Tuning a nanobody against ribosome hibernation promoting factor

A lone phenylalanine sits on a helix of our target, in a site otherwise rich in aspartates and arginines. The target is ribosome hibernation promoting factor from a Deltaproteobacteria bacterium, and the binder is a 120-residue nanobody. Nothing here is measured: both structures and binding effects are computational predictions.

The target sequence: MWDALYSASHGSEMKIHIQKRNVEVTKILRAHVESRLGLALARFGERIGRVIVRFSDTNGRLNALDKRCQIDVGLRQRSVRVEDMDVDLFVAVDNATDRVSRSVARALEREHEWNKGSGDSRN

The starting nanobody: QVQLVESGGGLVQAGGSLRLSCAASGSIDGIYRMGWYRQAPGKQREVVATSSIDGITNYADSVKGRFTISRDNDKNTVDLQMNNLKPEDTADYYCRAVFPTGGGYHESYWGQGTQVTVSS

Backbone model:
Amino acid sequence: MWDALYSASHGSEMKIHIQKRNVEVTKILRAHVESRLGLALARFGERIGRVIVRFSDTNGRLNALDKRCQIDVGLRQRSVRVEDMDVDLFVAVDNATDRVSRSVARALEREHEWNKGSGDSRN
Amino acid sequence: QVQLVESGGGLVQAGGSLRLSCAASGSIDGIYRMGWYRQAPGKQREVVATSSIDGITNYADSVKGRFTISRDNDKNTVDLQMNNLKPEDTADYYCRAVFPTGGGYHESYWGQGTQVTVSS
């Protein structure tokens, strides 16, 4: 019982690789994206492979949305990539993490139906 | 259907202080992040300070130690106390409220802005 609480408070399940280009990634931003992704992807469990977050400054000359957060999630049969752009990296993270959860769910749902078509009754 | 009402801008001499206030009204349930952004003439809009519903704050490096954001989740207001103002703080200041709409998106609502001018 109390071991389960201890494990949850540790939060060391998913390894998230953070990359950056032309932008500062502060400790607060890193903690934010790691927390958001932990919550967003927790329900998928071990089906989540490598998670890569890429932050960049896209120069923003065409509009005011110059910061990018890209999230790449590896699954067993494919990968899911989403991104969002905003003047504020925290907002870009919020949007991208919400999109990735939905995109992963859809990708896993298609994977499940594909396996049904190839004789999922053995499972 | 969210309205943001900003107040507190004006003209102030360098070294002075101003307090900006922003109140959200309308369909405001679930506002996740509120904050202040600014845009000087000929420059891109930039983050000044933000606060999330769970109390995480973030500041631009140029304002740390001088500006303090405070959020009241019950009133859905966000204030920016601006101390030791400098001419480079001159800009239009915009309040922003961000909340999820379902379907994996966040919507943003912006105020009309309040001008801050810091004279030397």

Numbering is sequential along each chain, with no antibody scheme. Each step mutates the best nanobody so far, called the reference.

Is the G103P and G104A variant predicted to bind more strongly? No, it appears to bind far more weakly. In CDR3, Gly103 makes a backbone hydrogen bond to target Arg102, while Gly104 only grazes the target. The variant has no reliable pose. The loop may need glycine's flexibility, but neither mutation can be blamed alone.

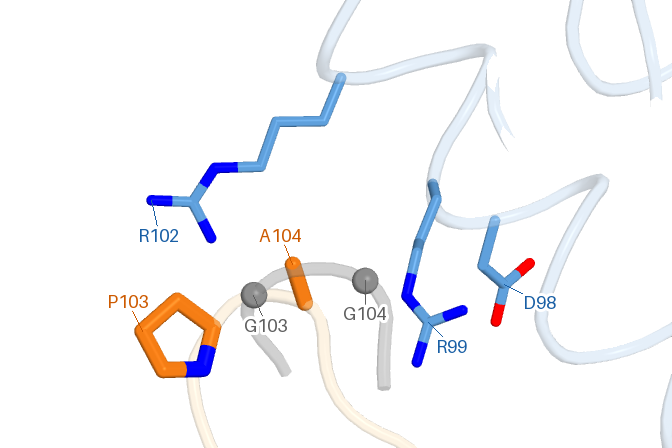
G103P and G104A laid onto the reference pose, with old side chains gray, new ones orange, and target Asp98, Arg99 and Arg102 blue. Here and below, any dashes link polar atoms that lie close in one sampled model; only those that persist from model to model count as bonds in the text.

Does H106R hurt binding? No, it is predicted to help, and becomes the reference. This CDR3 histidine hydrogen-bonds to target Asn95 and Asp98. Arginine keeps a backbone bond to Asn95 and forms salt bridges with Asp94 and Asp98, which probably outweigh repulsion from the target's nearby Arg36.

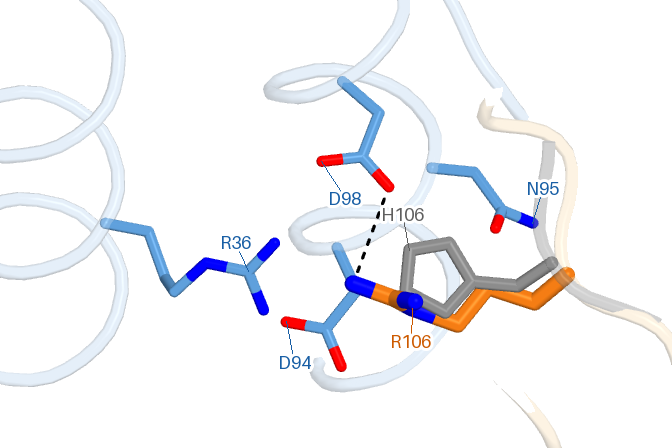
H106R with target Arg36, Asp94, Asn95 and Asp98.

Which direction does binding move with Y105H? Nowhere; the prediction stays flat, and the reference stands. Tyr105 in CDR3 rests against target Arg99, whereas histidine finds no lasting contact, so that packing seems to contribute little.

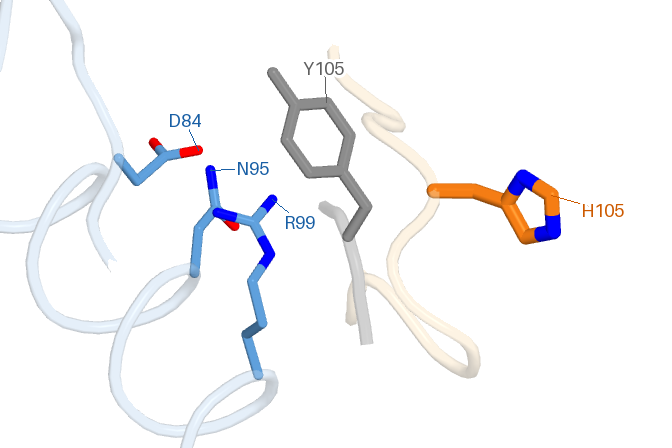
Y105H with target Asp84, Asn95 and Arg99.

Is R33N predicted to strengthen binding? No, it appears to weaken it greatly. Arg33 in CDR1 lies against target Phe90 and forms a salt bridge with Asp94. Short, neutral asparagine probably cannot do either job, and the variant cannot be placed with confidence.

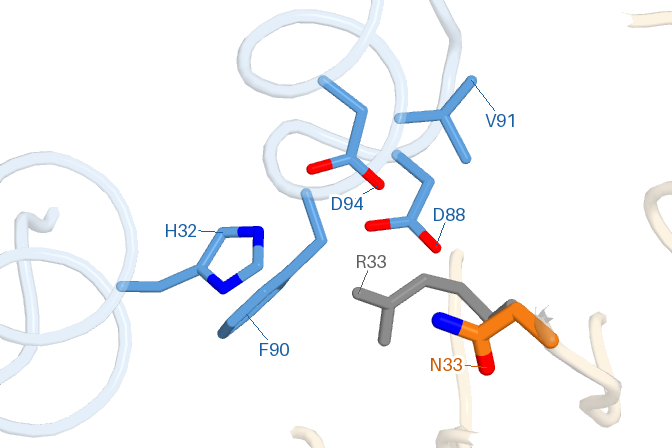
R33N laid onto the reference pose, with target His32, Asp88, Phe90, Val91 and Asp94.

Do R33K and T57E together hurt binding? Yes, predicted binding suffers badly, and no dependable pose emerges. Lysine keeps the charge that Arg33 offers target Asp94 but changes its shape. Glutamate adds a negative charge in CDR2, where Thr57 only brushes target Ile28. This step cannot separate the two effects.

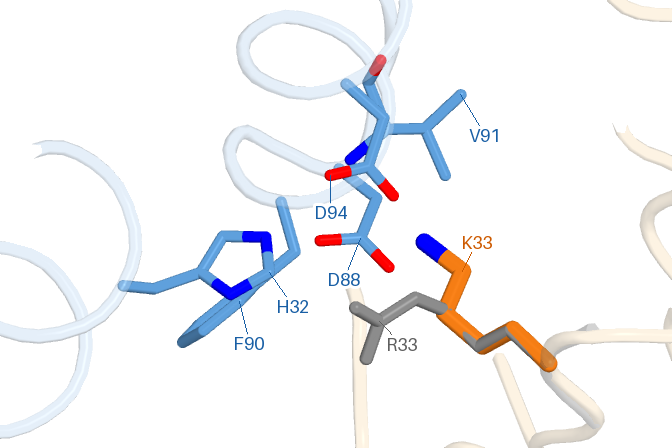
R33K laid onto the reference pose, with target His32, Asp88, Phe90, Val91 and Asp94.

Which way does binding go with Y105P? It is predicted to stay level, so tyrosine remains. Proline gives up the packing against target Arg99 and merely skims Asn95, again suggesting that the aromatic ring is dispensable.

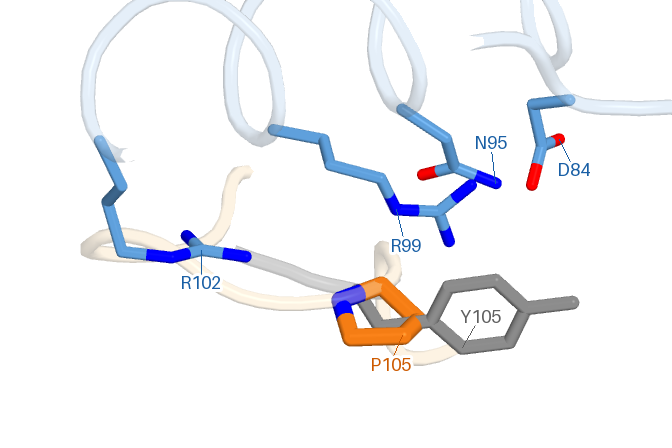
Y105P with target Asp84, Asn95, Arg99 and Arg102.

Is G103D predicted to bind more strongly? No, it appears comparable and is not kept. Aspartate looks like a natural partner for target Arg102, but hardly touches it, and glycine's backbone hydrogen bond disappears. Neighbouring opposite charges do not guarantee a salt bridge.

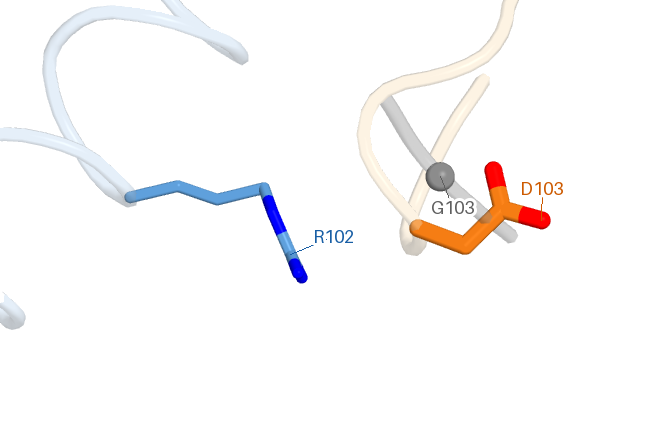
G103D with target Arg102.

Does R33K hurt on its own? Yes, predicted binding drops sharply, again without a trustworthy pose, so T57E is not needed for the damage. Arginine's flat guanidinium group may lie against target Phe90 while engaging Asp94 in a way that lysine's amine cannot.

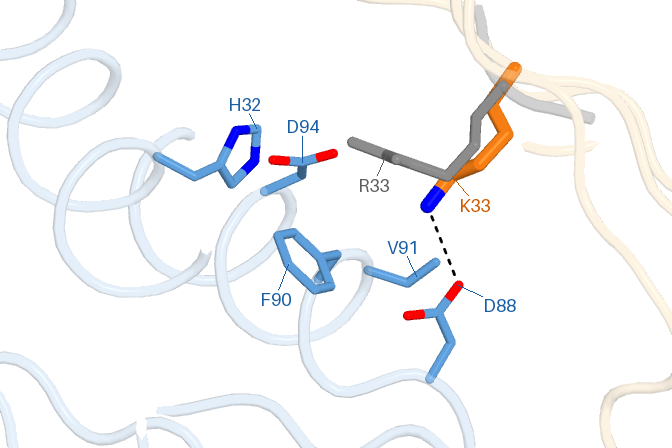
R33K with target His32, Asp88, Phe90, Val91 and Asp94.

Where does binding move with Y32K and T57G? Downward, in the prediction. Tyr32 in CDR1 hydrogen-bonds to target Arg36 and Asp94, and Thr57 lightly touches Ile28. Neither replacement holds a steady contact, and binder Arg106 loses its packing against target Asp94. Losing the tyrosine is a plausible cause, though it is not isolated.

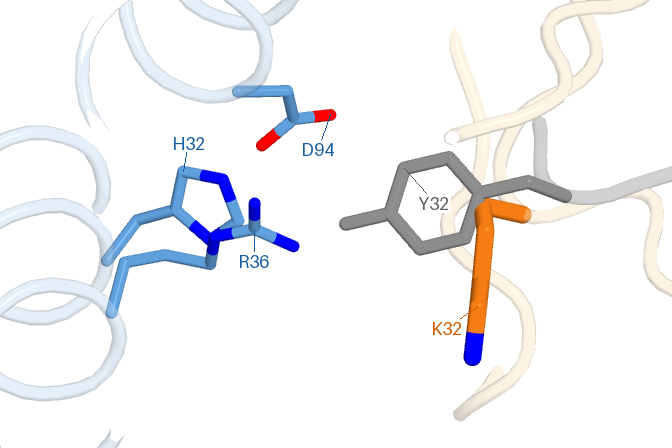
Y32K with target His32, Arg36 and Asp94.

Is Y32R predicted to bind more strongly? Yes, it appears to, and it becomes the reference. Arginine trades tyrosine's hydrogen bond to target Arg36 for a like-charge approach, but still packs against Asp94, bonds to its backbone and adds a salt bridge with Asp98. Elsewhere, binder Val98 meets target Val91 and binder Thr101 bonds to target Asp98, while binder Arg106 loses some helix contacts. This acidic stretch seems to suit arginine.

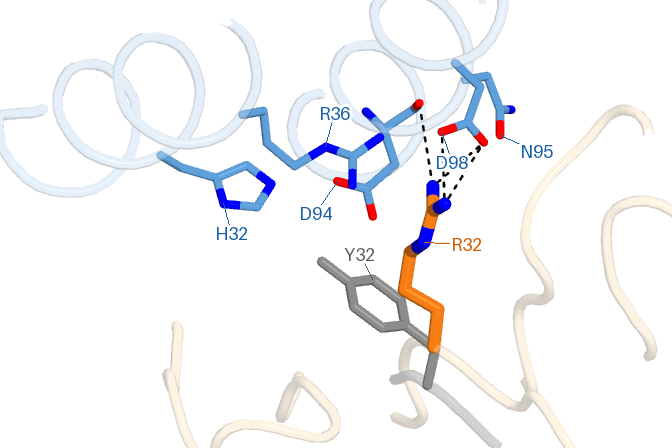
Y32R with target His32, Arg36, Asp94, Asn95 and Asp98.

Does R33K hurt in this new background? Yes, predicted binding suffers heavily. Lysine keeps the salt bridge with target Asp94 but loses arginine's packing against Phe90 and its hydrogen bond to target His32. Charge alone is apparently not enough.

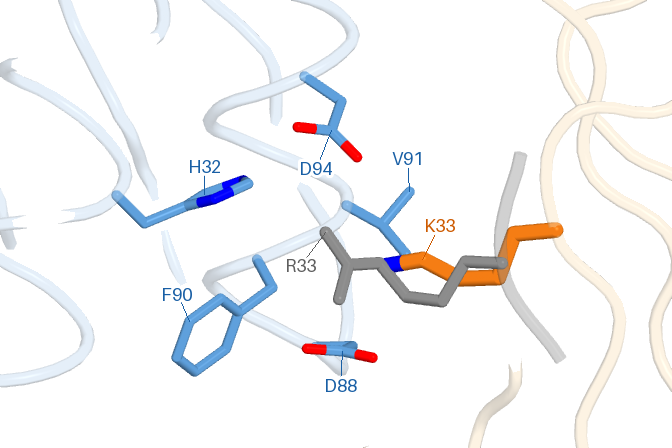
R33K with target His32, Asp88, Phe90, Val91 and Asp94.

Which direction does binding take with R96L? Steeply downward, by prediction. Arg96, at the base of CDR3, forms a salt bridge with target Asp86 and leans on Val91. Leucine cannot pair with the acid, a likely explanation, though the variant's pose is too uncertain to inspect.

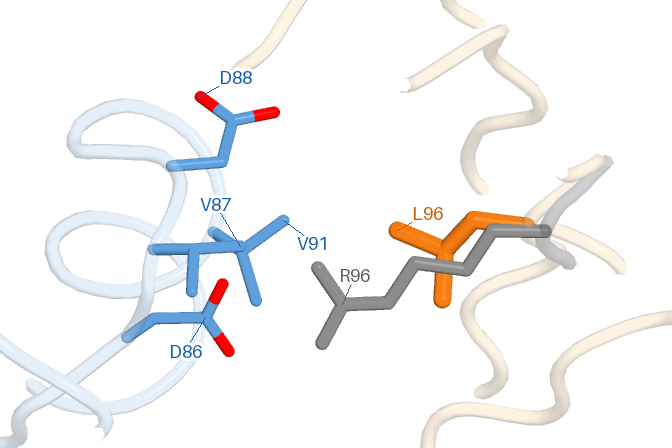
R96L laid onto the reference pose, with target Asp86, Val87, Asp88 and Val91.

Is T50S predicted to improve binding? Yes, it appears stronger and is carried forward. Thr50 in CDR2 scarcely reaches target Asp88, whereas serine hydrogen-bonds to it. Binder Asn58 also gains a bond to Asp88, and binder Ile56 settles against target His32 and Phe90. Removing a methyl group may let CDR2 sit closer.

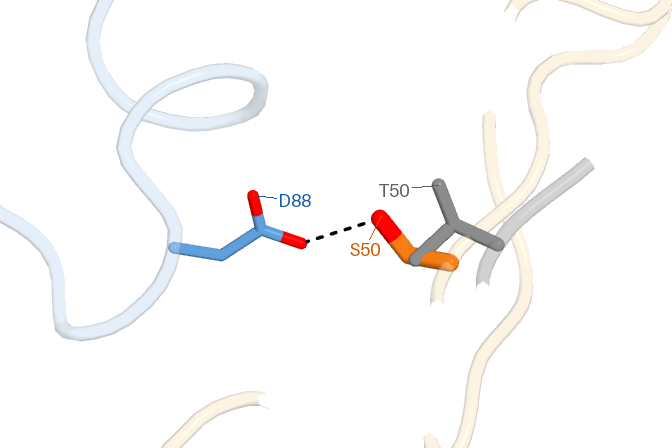
T50S with target Asp88.

Does T101H hurt binding? No, it is predicted to be essentially neutral, and threonine stays. Both CDR3 residues make a backbone hydrogen bond to target Asp98. Histidine exchanges threonine's side-chain bond to Asp98 for one to Arg99, seemingly an even trade.

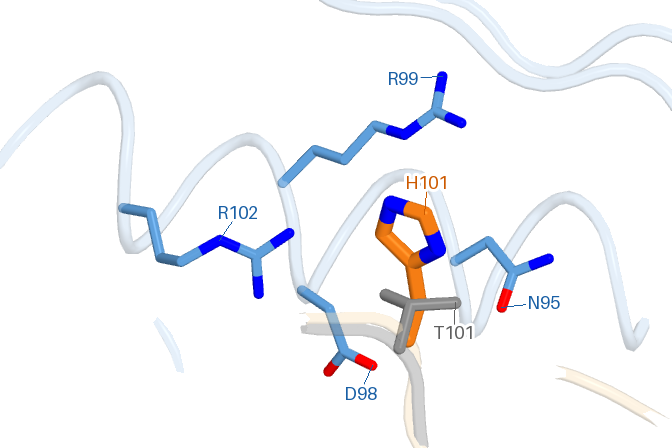
T101H with target Asn95, Asp98, Arg99 and Arg102.

Which way does binding move with R96I? Far downward in the prediction, with no convincing pose. Like leucine, isoleucine cannot replace the salt bridge to target Asp86, suggesting that hydrophobic bulk is no substitute for arginine's reach and charge.

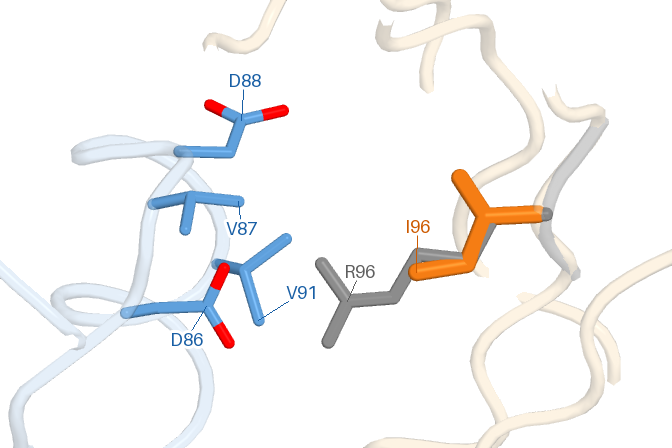
R96I laid onto the reference pose, with target Asp86, Val87, Asp88 and Val91.

Is the R32S and I56F variant predicted to bind more strongly? No, it appears to bind more weakly. Phenylalanine extends Ile56's contacts with target His32 and Phe90 to Ile28, Ala31 and Ser35. Serine, however, loses Arg32's hold on target Asp94 and Asp98. That loss may outweigh the extra packing, but neither mutation is tested alone.

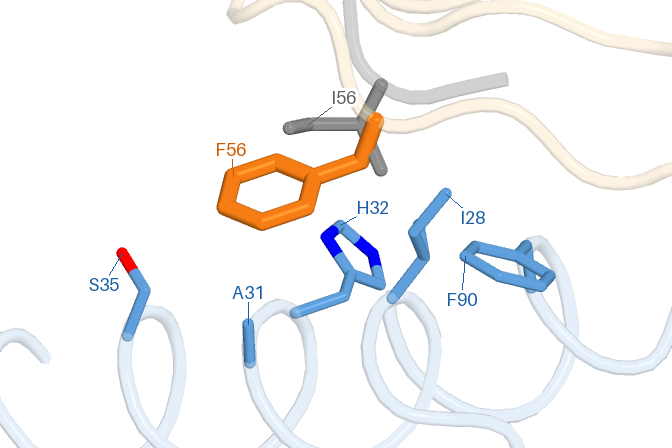
I56F with target Ile28, Ala31, His32, Ser35 and Phe90.

Do G102I and Y105R hurt binding? No, this CDR3 pair is predicted to help, and both join the reference. Gly102 only grazes target Arg102, Tyr105 by now has no stable contact, and neither replacement has one, so direct contacts do not explain the gain. The effect may be indirect: binder Gly104 gains a backbone hydrogen bond to target Arg99, and framework Gln39 bonds to target Asn63.

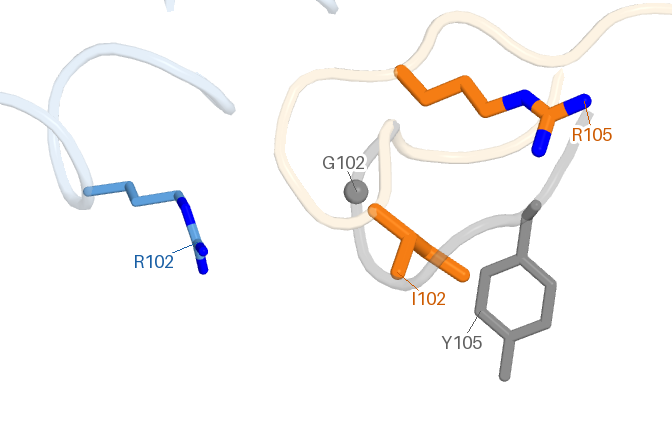
G102I and Y105R with target Arg102.

Where does binding go with N58H and T101H? Downward, according to the prediction. In CDR2, His58 keeps asparagine's contacts with target Asp88 and Phe90, while His101 adds bonds to target Arg99 and Arg102. Yet binder Ser50 loses its bond to target Asp88, binder Arg32 its salt bridge with Asp94, and binder Ile56 its packing against target His32. The earlier neutral result for T101H points toward N58H, but the background has since changed.

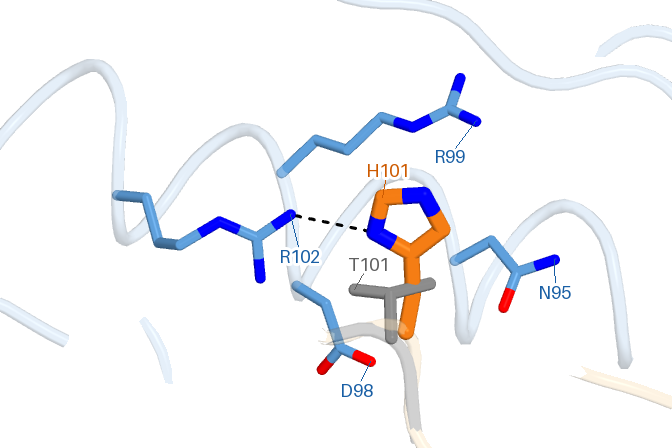
T101H with target Asn95, Asp98, Arg99 and Arg102.

The best design carries Y32R, T50S, G102I, Y105R and H106R. It is predicted to bind far better than the start, with a confidently modelled interface.

Its sequence: QVQLVESGGGLVQAGGSLRLSCAASGSIDGIRRMGWYRQAPGKQREVVASSSIDGITNYADSVKGRFTISRDNDKNTVDLQMNNLKPEDTADYYCRAVFPTIGGRRESYWGQGTQVTVSS

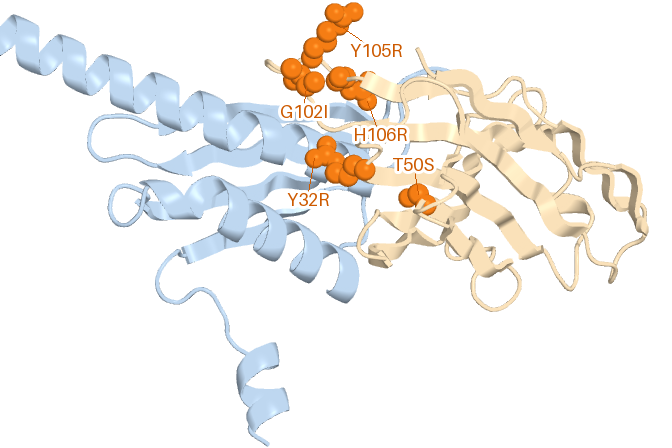
The final complex, with the target pale blue, the binder pale orange and side chains that differ from the start as orange spheres.

For this target, the predictions favor arginines facing its aspartates. Binder Arg33 pairs with target Asp94 while lying against Phe90, binder Arg96 pairs with Asp86, and binder Arg32 reaches Asp94 and Asp98. Arginine is also favored at binder position 106, although its target partners shift to Asp84 and Asp86 in the final model.

Around target Asp88, they favor hydrogen-bond donors: a small serine at binder position 50, alongside Tyr37 and Asn58. Binder Ile56 and Val98 supply hydrophobic packing, position 105 tolerates varied side chains, and Ile102 with Arg105 is favored as a pair. The predictions argue against replacing binder Arg33, even with lysine, putting leucine or isoleucine at 96, or combining proline at 103 with alanine at 104. They also caution against gaining contacts in one place while giving up bonds to the target's aspartates.